Scientist: What surface does this nanobody cover on its target, a MarR family transcriptional regulator from Nocardia?

Target sequence: MIVMTQAEMAVLAALHPDHSLTAPQIQRAAALTAHRTRTAIAALTSRGLIAPTHPQSRYRITPRGRAALTTKTPRFT

Starting nanobody: QLQLVESGGGLVQAGGSMRLSCAASRNVGNSMVGWHRQAPGKQRELVAKITRDVTYYADSVKGRFTISRDNTKNTVYLQMNSLKVEDTAVYYCAALNLPPFLDYWGQGTQVTVSS

Backbone model:
């Protein structure tokens, strides 16, 4: 069961299908405030929809995250 | 309401070039814009995507296609070089507004690559 905020969906869309981005890059791509970006990243990470990558300042969408985004935007993804 | 209109498609010989345009009815600089294509009998696929910060290309088009944006004209372009017969498809422009999280699609433009 995946319930996502608009900010969380925007973060997933920014990372789709397989980018490795820093939090500032995600913020710009998703058009969010810094606070909303950090909150969304934390929530998505805790649910396994995105994961930190090496180096630790970057994030990447997971297979579960891609599936969740496809459910919400089947035409765009 | 956002409207997207694709143009620039047509018939081209293999090895040729073509540029598609996606004209938006208003500013899409804060939107994610993508080019998708659907060949007969195939699933639609994302070909290229542009955001404020990054671009994406499908492996099948890397090095041959370039996506770009001109925000003064509210237009996103797909430059297609070294075209192959397998690039034959209807090409769609799509925009994902953030926020709100809504998607918009154009009607598509046919690209036909002949050998």
């Amino acid at each position: 069961m995946i319930v996502m905020t608009q900010a969380e969906m925007a973060v997933l869309a920014a990372l789709h299908p397989d980018h490795s981005l820093t939090a500032p890059q995600i913020q710009r791509a998703a058009a969010l405030t810094a606070h909303r970006t950090r909150t969304a990243i934390a929530a998505l990470t805790s649910r396994g929809l995105i994961a930190p990558t090496h180096p630790q300042s970057r994030y990447r969408i997971t297979p579960r995250g891609r599936a969740a985004l496809t459910t919400k935007t089947p035409r765009f993804t | 309401q956002l409207q997207l209109v694709e143009s620039g498609g047509g018939l081209v010989q293999a090895g040729g070039s073509m540029r598609l345009s996606c004209a938006a009815s208003r500013n899409v600089g804060n939107s994610m814009v993508g080019w998708h294509r659907q060949a007969p009998g195939k699933q639609r696929e994302l070909v290229a995507k542009i955001t404020r910060d990054v671009t994406y290309y499908a492996d099948s088009v890397k090095g041959r296609f370039t996506i770009s944006r001109d925000n003064t004209k509210n237009t996103v372009y797909l430059q297609m070089n070294s075209l192959k017969v397998e690039d034959t498809a209807v090409y769609y422009c799509a925009a994902l507004n953030l926020p709100p999280f809504l998607d918009y699609w154009g009607q598509g433009t046919q690209v036909t690559v002949s050998s």

Colleague: It covers alanine-rich helices, the loop from His16 to His19, and the tail around Arg75 and Phe76. Numbering is sequential along each chain, with no antibody scheme. Every structure and outcome here is a computed prediction, with no laboratory measurement behind it.

Scientist: Is changing the binder's leucine 98 to phenylalanine an upgrade or a downgrade?

Colleague: A predicted upgrade, so this mutant becomes the parent, the design that further edits build on. This CDR3 position keeps touching target Ala10 and Ala30 and now reaches Leu32. A broad ring probably covers the small alanine side chains more fully.

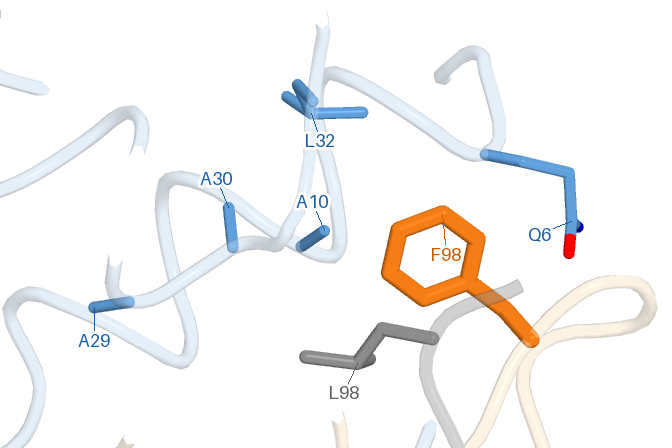
Leucine 98 to phenylalanine, old side chain gray and new orange, with target residues including Ala10, Ala30 and Leu32 in blue. These views use one predicted model apiece and draw its polar contacts as dashes; the text counts only contacts that most of the models share.

Scientist: Does lysine 49 to serine with arginine 52 to glutamate bind tighter or looser?

Colleague: Far looser, by prediction. In the parent's CDR2, Lys49 hydrogen-bonds to the backbone of target Ala13 and His16, and Arg52 lies against target Arg28. The mutant cannot be placed reliably, and neither edit can be blamed alone.

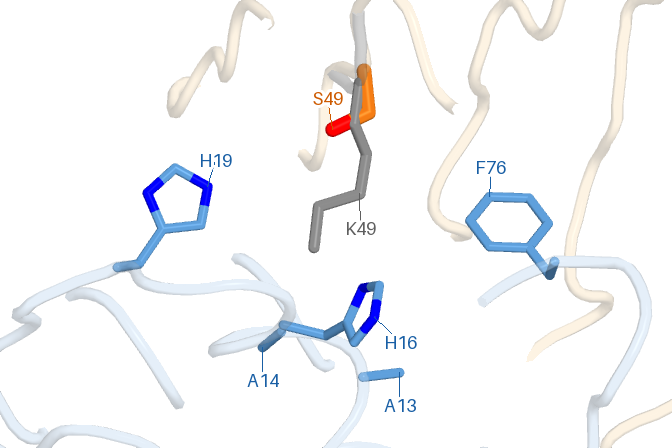
Lysine 49 to serine, overlaid on the parent's pose, with target Ala13 and His16.

Scientist: Is leucine 96 to methionine an improvement?

Colleague: No, a large predicted step backward. This CDR3 residue still touches target Thr73 and Phe76 and adds Ala13, but other binder residues lose packing against target Ala30, Ala31 and Arg75. Branched leucine may seat the interface better than flexible methionine.

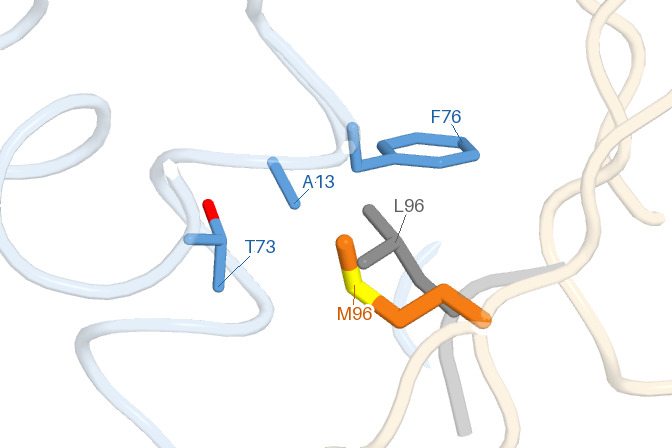
Leucine 96 to methionine, with target Ala13, Thr73 and Phe76.

Scientist: Proline 99 to lysine with aspartate 103 to glutamate, both in CDR3: upgrade or downgrade?

Colleague: A computed upgrade, and both edits carry forward. Asp103 forms a salt bridge with target Arg75, whereas the longer Glu103 lies along Thr73, Arg75 and Phe76 and hydrogen-bonds to the Phe76 backbone. Pro99 only grazes target Gln6, while Lys99 sits near the similarly charged target Arg36. Glutamate looks the likelier contributor, but the pair leaves that open.

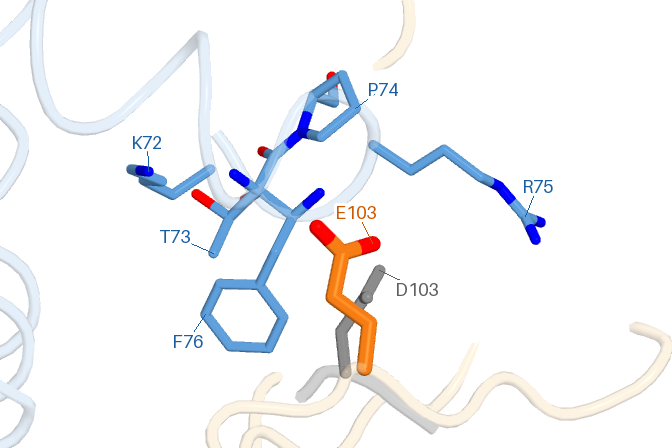
Aspartate 103 to glutamate, with target Thr73, Arg75 and Phe76.

Scientist: Is arginine 52 to tyrosine with leucine 96 to glycine tighter or looser than this new parent?

Colleague: Much looser, as modelled. Tyr52 keeps the contact with target Arg28 but drops Ala31, and Gly96 gives up target Thr73 and Phe76. Removing leucine plausibly leaves a hollow beside the tail, though either edit could contribute.

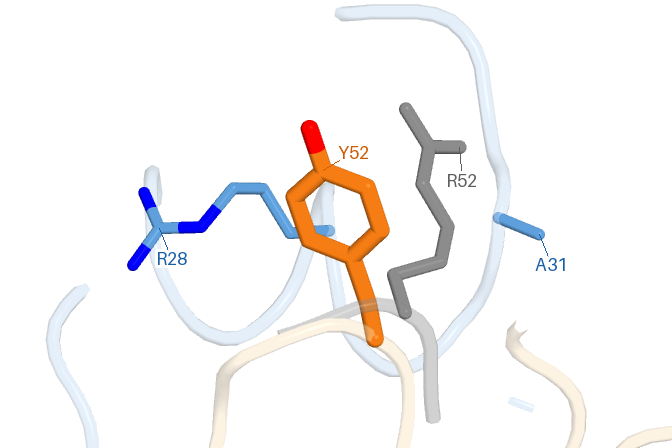
Arginine 52 to tyrosine, with target Arg28 and Ala31.

Scientist: Does tyrosine 56 to asparagine with lysine 99 to asparagine improve on the parent?

Colleague: No, a predicted step backward. In CDR2, Tyr56 spans target Pro17, Asp18 and His19 and hydrogen-bonds to Asp18, while Asn56 touches and bonds only to His19. Asn99 trades the nearby charge of target Arg36 for contact with Gln6. Reduced coverage of the loop may explain the loss.

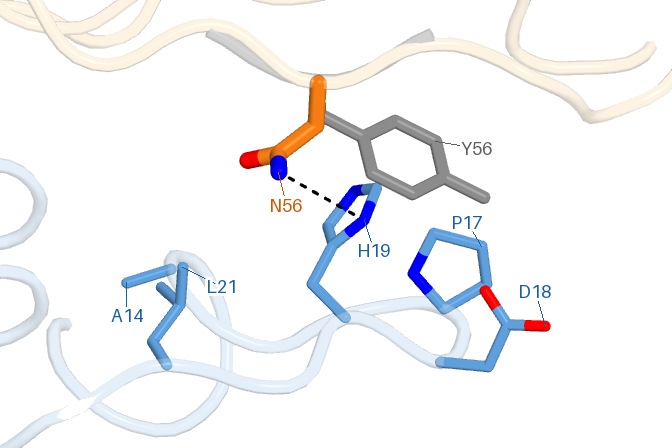
Tyrosine 56 to asparagine, with target Pro17, Asp18 and His19.

Scientist: Is aspartate 53 to tyrosine with tyrosine 56 to arginine an upgrade or a downgrade?

Colleague: A large predicted downgrade, with the binder in a different pose. The salt bridge from Asp53 to target Arg28 disappears, as does the ring covering the loop. Tyr53 instead meets target His16, Leu69 and Thr70, while Arg56 bonds to the backbone of target Ala30 and Ala31, near positive Arg36. The original pair probably helps orient CDR2.

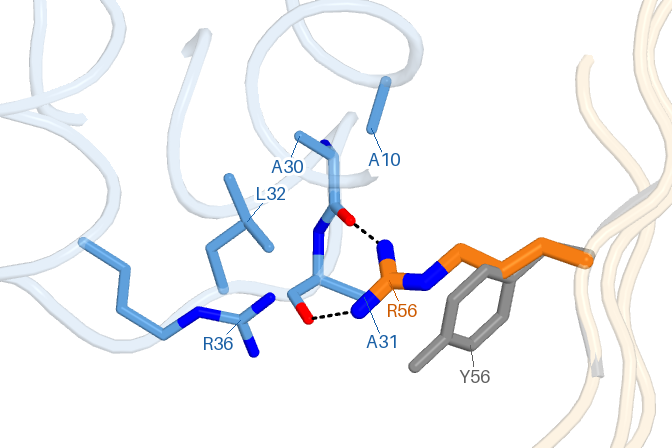
Tyrosine 56 to arginine, the parent overlaid on the mutant's pose, with target Ala30, Ala31 and Arg36.

Scientist: Lysine 49 to glutamine alone: tighter or looser?

Colleague: Expected to be far looser, with no trustworthy placement. Glutamine can donate hydrogen bonds, but it is shorter and neutral. The target backbone at Ala13 and His16 seems to need lysine's reach, its charge, or both.

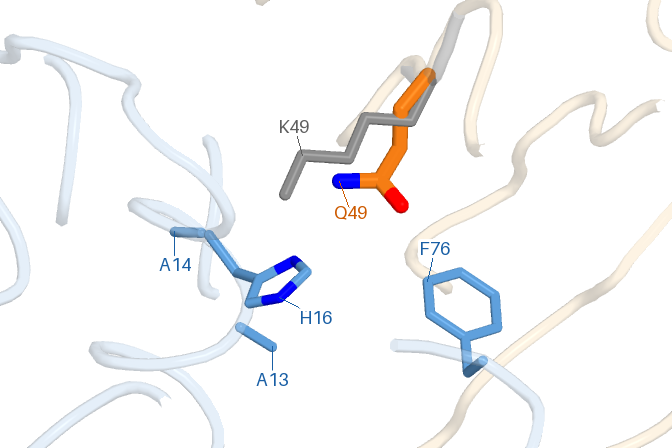
Lysine 49 to glutamine, overlaid on the parent's pose, with target Ala13 and His16.

Scientist: Is aspartate 53 to leucine with leucine 96 to tryptophan an improvement?

Colleague: No, the prediction is much worse and settles on no clear arrangement. Leucine cannot form the salt bridge with target Arg28, and tryptophan may crowd target Thr73 and Phe76. Their effects cannot be separated here.

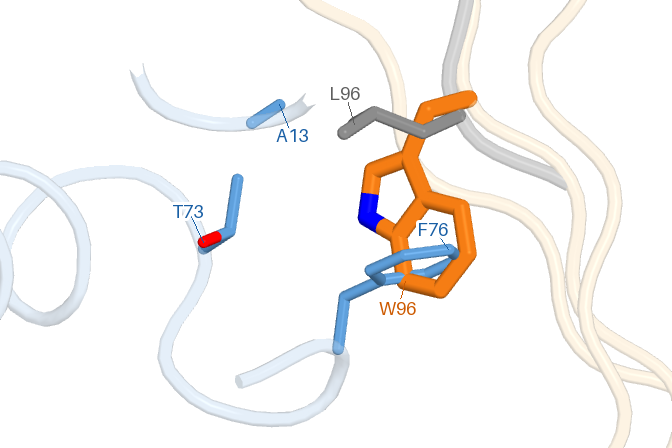
Leucine 96 to tryptophan, overlaid on the parent's pose, with target Thr73 and Phe76.

Scientist: Upgrade or downgrade for glutamate 103 to leucine?

Colleague: A modelled downgrade. Leucine still touches target Thr73, Arg75 and Phe76, but the hydrogen bond to the Phe76 backbone goes. Binder Met32, His36 and Ala94 also lose their packing against that residue, suggesting that glutamate holds the tail in place for them.

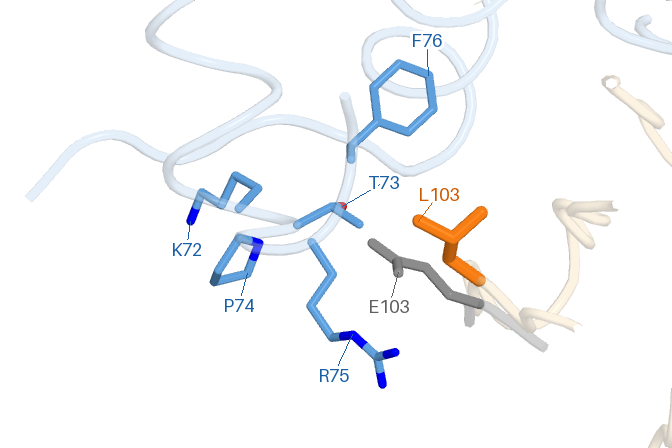
Glutamate 103 to leucine, with target Thr73, Arg75 and Phe76.

Scientist: Does threonine 51 to tryptophan tighten or loosen binding?

Colleague: It loosens predicted binding greatly. Thr51, in CDR2, rests against target Ala29 and hydrogen-bonds to its backbone. The mutant has no dependable pose, probably because a bulky indole cannot fit so close to the helix.

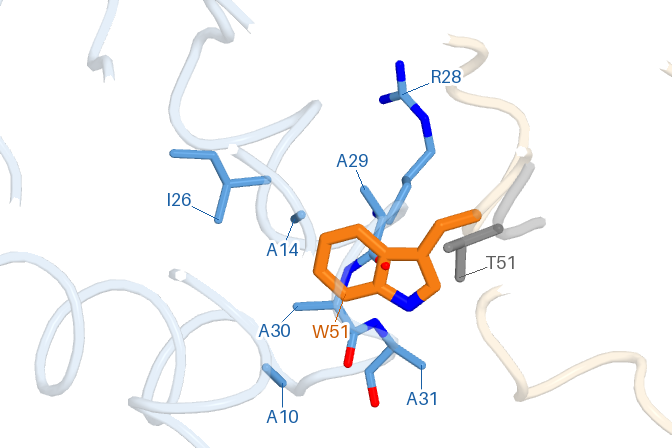
Threonine 51 to tryptophan, overlaid on the parent's pose, with target Arg28, Ala29 and Ala30.

Scientist: Is tyrosine 56 to asparagine an improvement by itself?

Colleague: No, a large computed step backward. Contact with target Pro17, Asp18 and His19 again shrinks to His19, and binder Thr55 loses its backbone hydrogen bond to that histidine. This isolates the tyrosine's value. The earlier mutant that also carries Asn99 suffers less, so that edit may soften the loss.

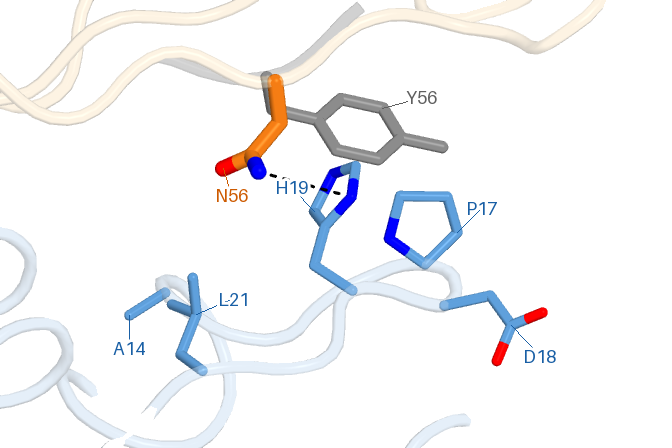
Tyrosine 56 to asparagine, with target Pro17, Asp18, His19 and Leu21.

Scientist: Is glutamate 103 to tyrosine an upgrade or a downgrade?

Colleague: A severe predicted downgrade, leaving the binder's position uncertain. A large ring presumably cannot reproduce glutamate's fit along the target's tail or its bond to the Phe76 backbone.

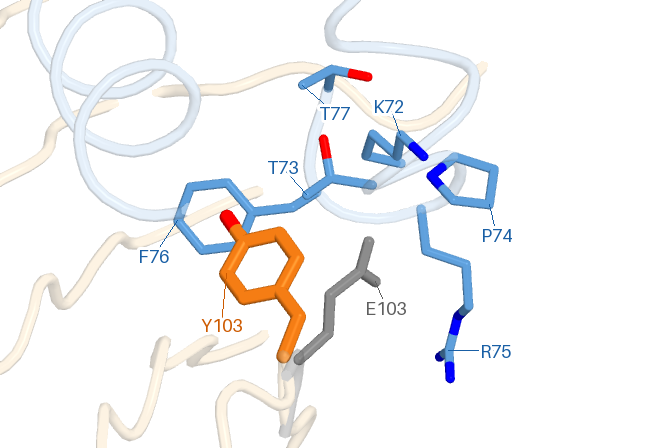
Glutamate 103 to tyrosine, overlaid on the parent's pose, with target Thr73, Arg75 and Phe76.

Scientist: Valine 54 to tyrosine with tyrosine 56 to serine: tighter or looser?

Colleague: Far looser in the prediction. Position 54 keeps target Leu21 and Ala29 but loses Arg28, and Ser56 offers only a hydrogen bond to target His19. Some CDR3 packing on target Lys72 and Arg75 also goes. A ring at 54 apparently cannot replace the one at 56.

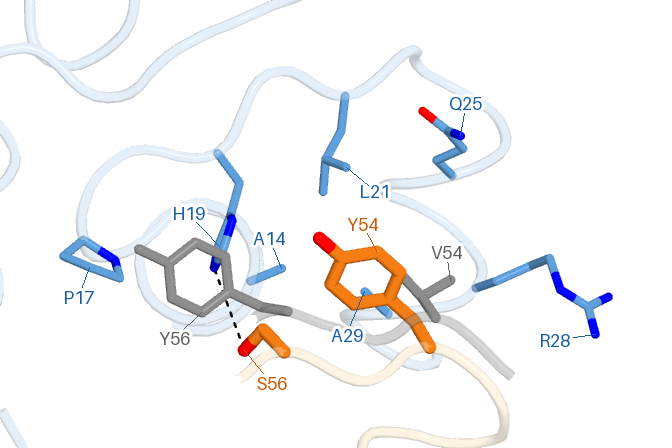
Valine 54 to tyrosine and tyrosine 56 to serine, with target Pro17, His19, Leu21 and Ala29.

Scientist: Does threonine 51 to serine improve on the parent?

Colleague: Yes, a predicted improvement, and this mutant becomes the parent. Serine keeps both the packing and the backbone hydrogen bond at target Ala29. Nearby, binder Asp53 gains packing against target Arg28, while binder Val54 shifts from that arginine to target Gln25. Shedding a methyl group may let CDR2 settle more comfortably.

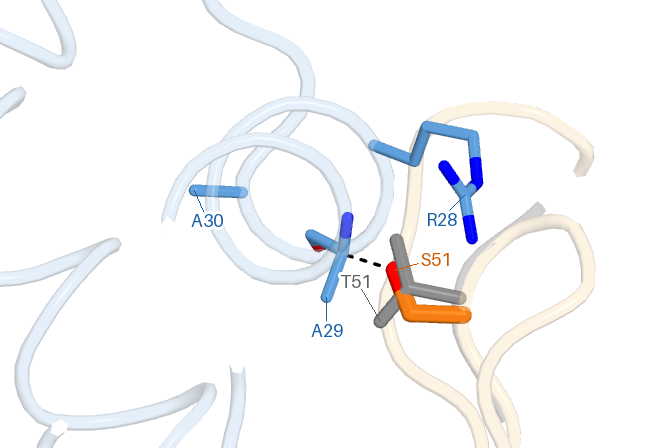
Threonine 51 to serine, with target Arg28, Ala29 and Ala30.

Scientist: Is serine 51 to arginine an upgrade or a downgrade?

Colleague: A large computed downgrade. Arginine touches target Ala29 and Ala31, but the hydrogen bond moves from the backbone of Ala29 to that of Arg28. As with tryptophan, size is the likely problem, despite the added contact.

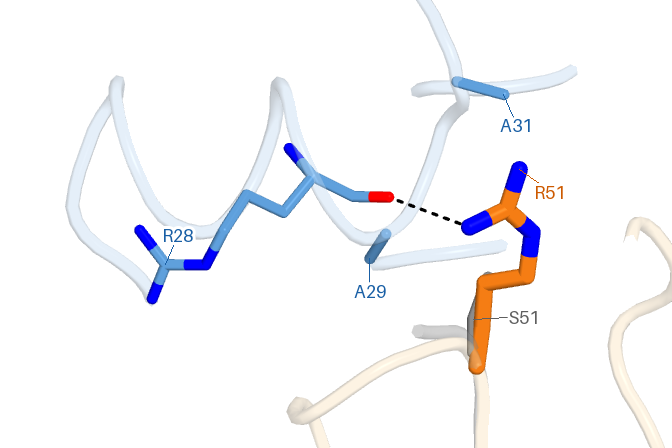
Serine 51 to arginine, with target Arg28, Ala29 and Ala31.

Scientist: Is serine 51 to threonine with aspartate 53 to glycine tighter or looser?

Colleague: Predicted to be much looser. Thr51 touches target Ala29 without the hydrogen bond, and Gly53 loses both packing and salt bridge with target Arg28. Since threonine serves in earlier parents, losing aspartate probably adds to the cost of reverting.

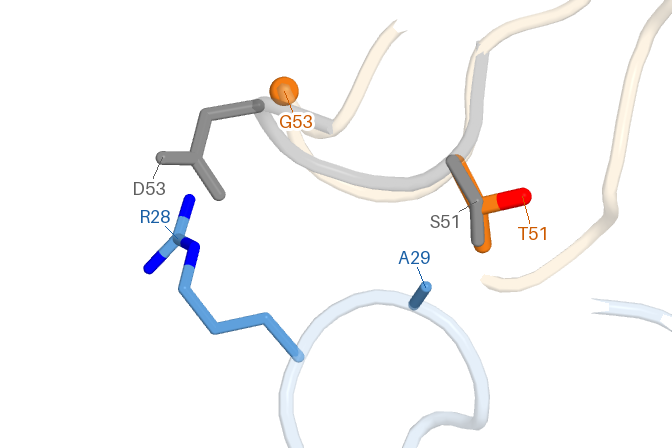
Serine 51 to threonine and aspartate 53 to glycine, with target Arg28 and Ala29.

Scientist: Is arginine 52 to glycine an improvement?

Colleague: No, roughly equal by prediction, so the parent stays. Arg52 lies against target Arg28 and Ala31, whereas glycine scarcely brushes Arg28. Those contacts seem to bring little net benefit.

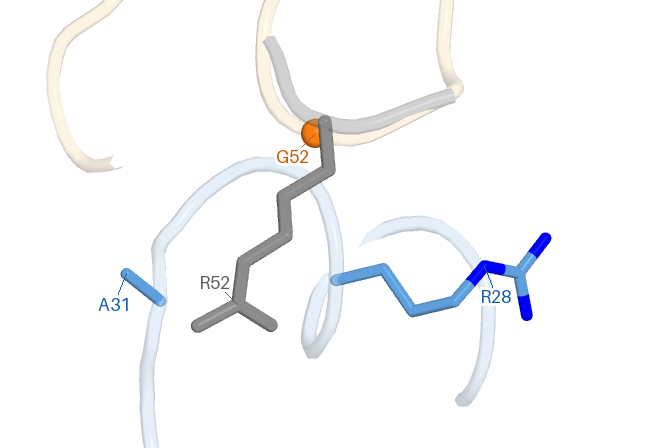
Arginine 52 to glycine, with target Arg28 and Ala31.

Scientist: Lysine 99 to glutamate: upgrade or downgrade?

Colleague: Neither; it is a predicted sideways move and is not kept. Glutamate replaces the like-charge pairing with a salt bridge to target Arg36 and touches Gln6, which also gains a hydrogen bond from the backbone of binder Phe101. These attractive contacts do not explain the unchanged result.

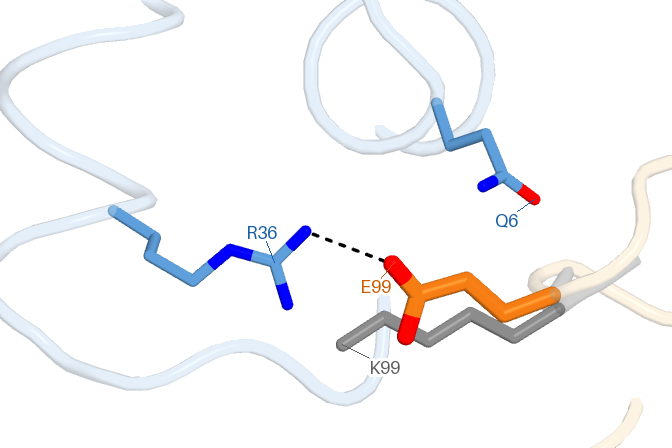
Lysine 99 to glutamate, with target Gln6 and Arg36.

Scientist: Which design is best overall?

Colleague: The one combining leucine 98 to phenylalanine, proline 99 to lysine, aspartate 103 to glutamate and threonine 51 to serine. It is predicted to be far better than the start, with a confidently modelled interface.

Its sequence: QLQLVESGGGLVQAGGSMRLSCAASRNVGNSMVGWHRQAPGKQRELVAKISRDVTYYADSVKGRFTISRDNTKNTVYLQMNSLKVEDTAVYYCAALNFKPFLEYWGQGTQVTVSS

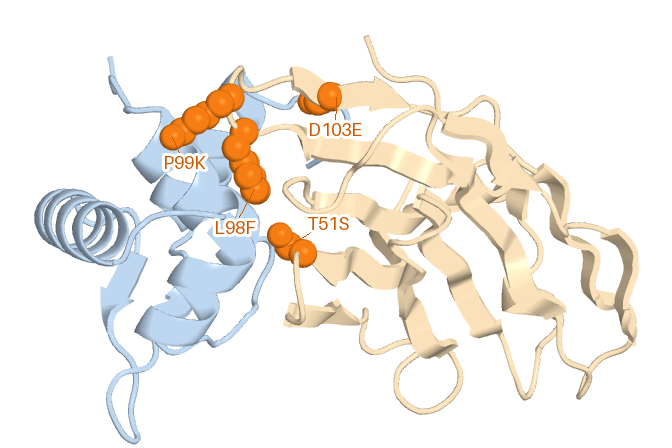
The whole final complex, target pale blue and binder pale orange, with side chains that differ from the start as orange spheres.

Scientist: What does this target want from a binder?

Colleague: The predictions favor hydrogen bonds to its exposed backbone, surrounded by well-fitted nonpolar packing. In CDR2, that means long, positive Lys49 reaching target Ala13 and His16, small, polar Ser51 against target Ala29, and aromatic Tyr56 across target Pro17 to His19. Acidic Asp53 facing target Arg28 also looks useful, although it is never edited alone.

In CDR3, they favor aromatic Phe98 over target Ala10 and Ala30, branched Leu96 beside target Phe76, and Glu103 bonding to the tail's backbone. Binder His36, Phe101 and Trp105 also contact the tail, but remain untested. Positions 52 and 99 appear more tolerant.

The predictions argue against bulk at 51, shorter neutral residues at 49, removing the ring at 56, replacing leucine at 96, and hydrophobic or aromatic residues at 103. An extra contact or salt bridge does not by itself make a better predicted binder.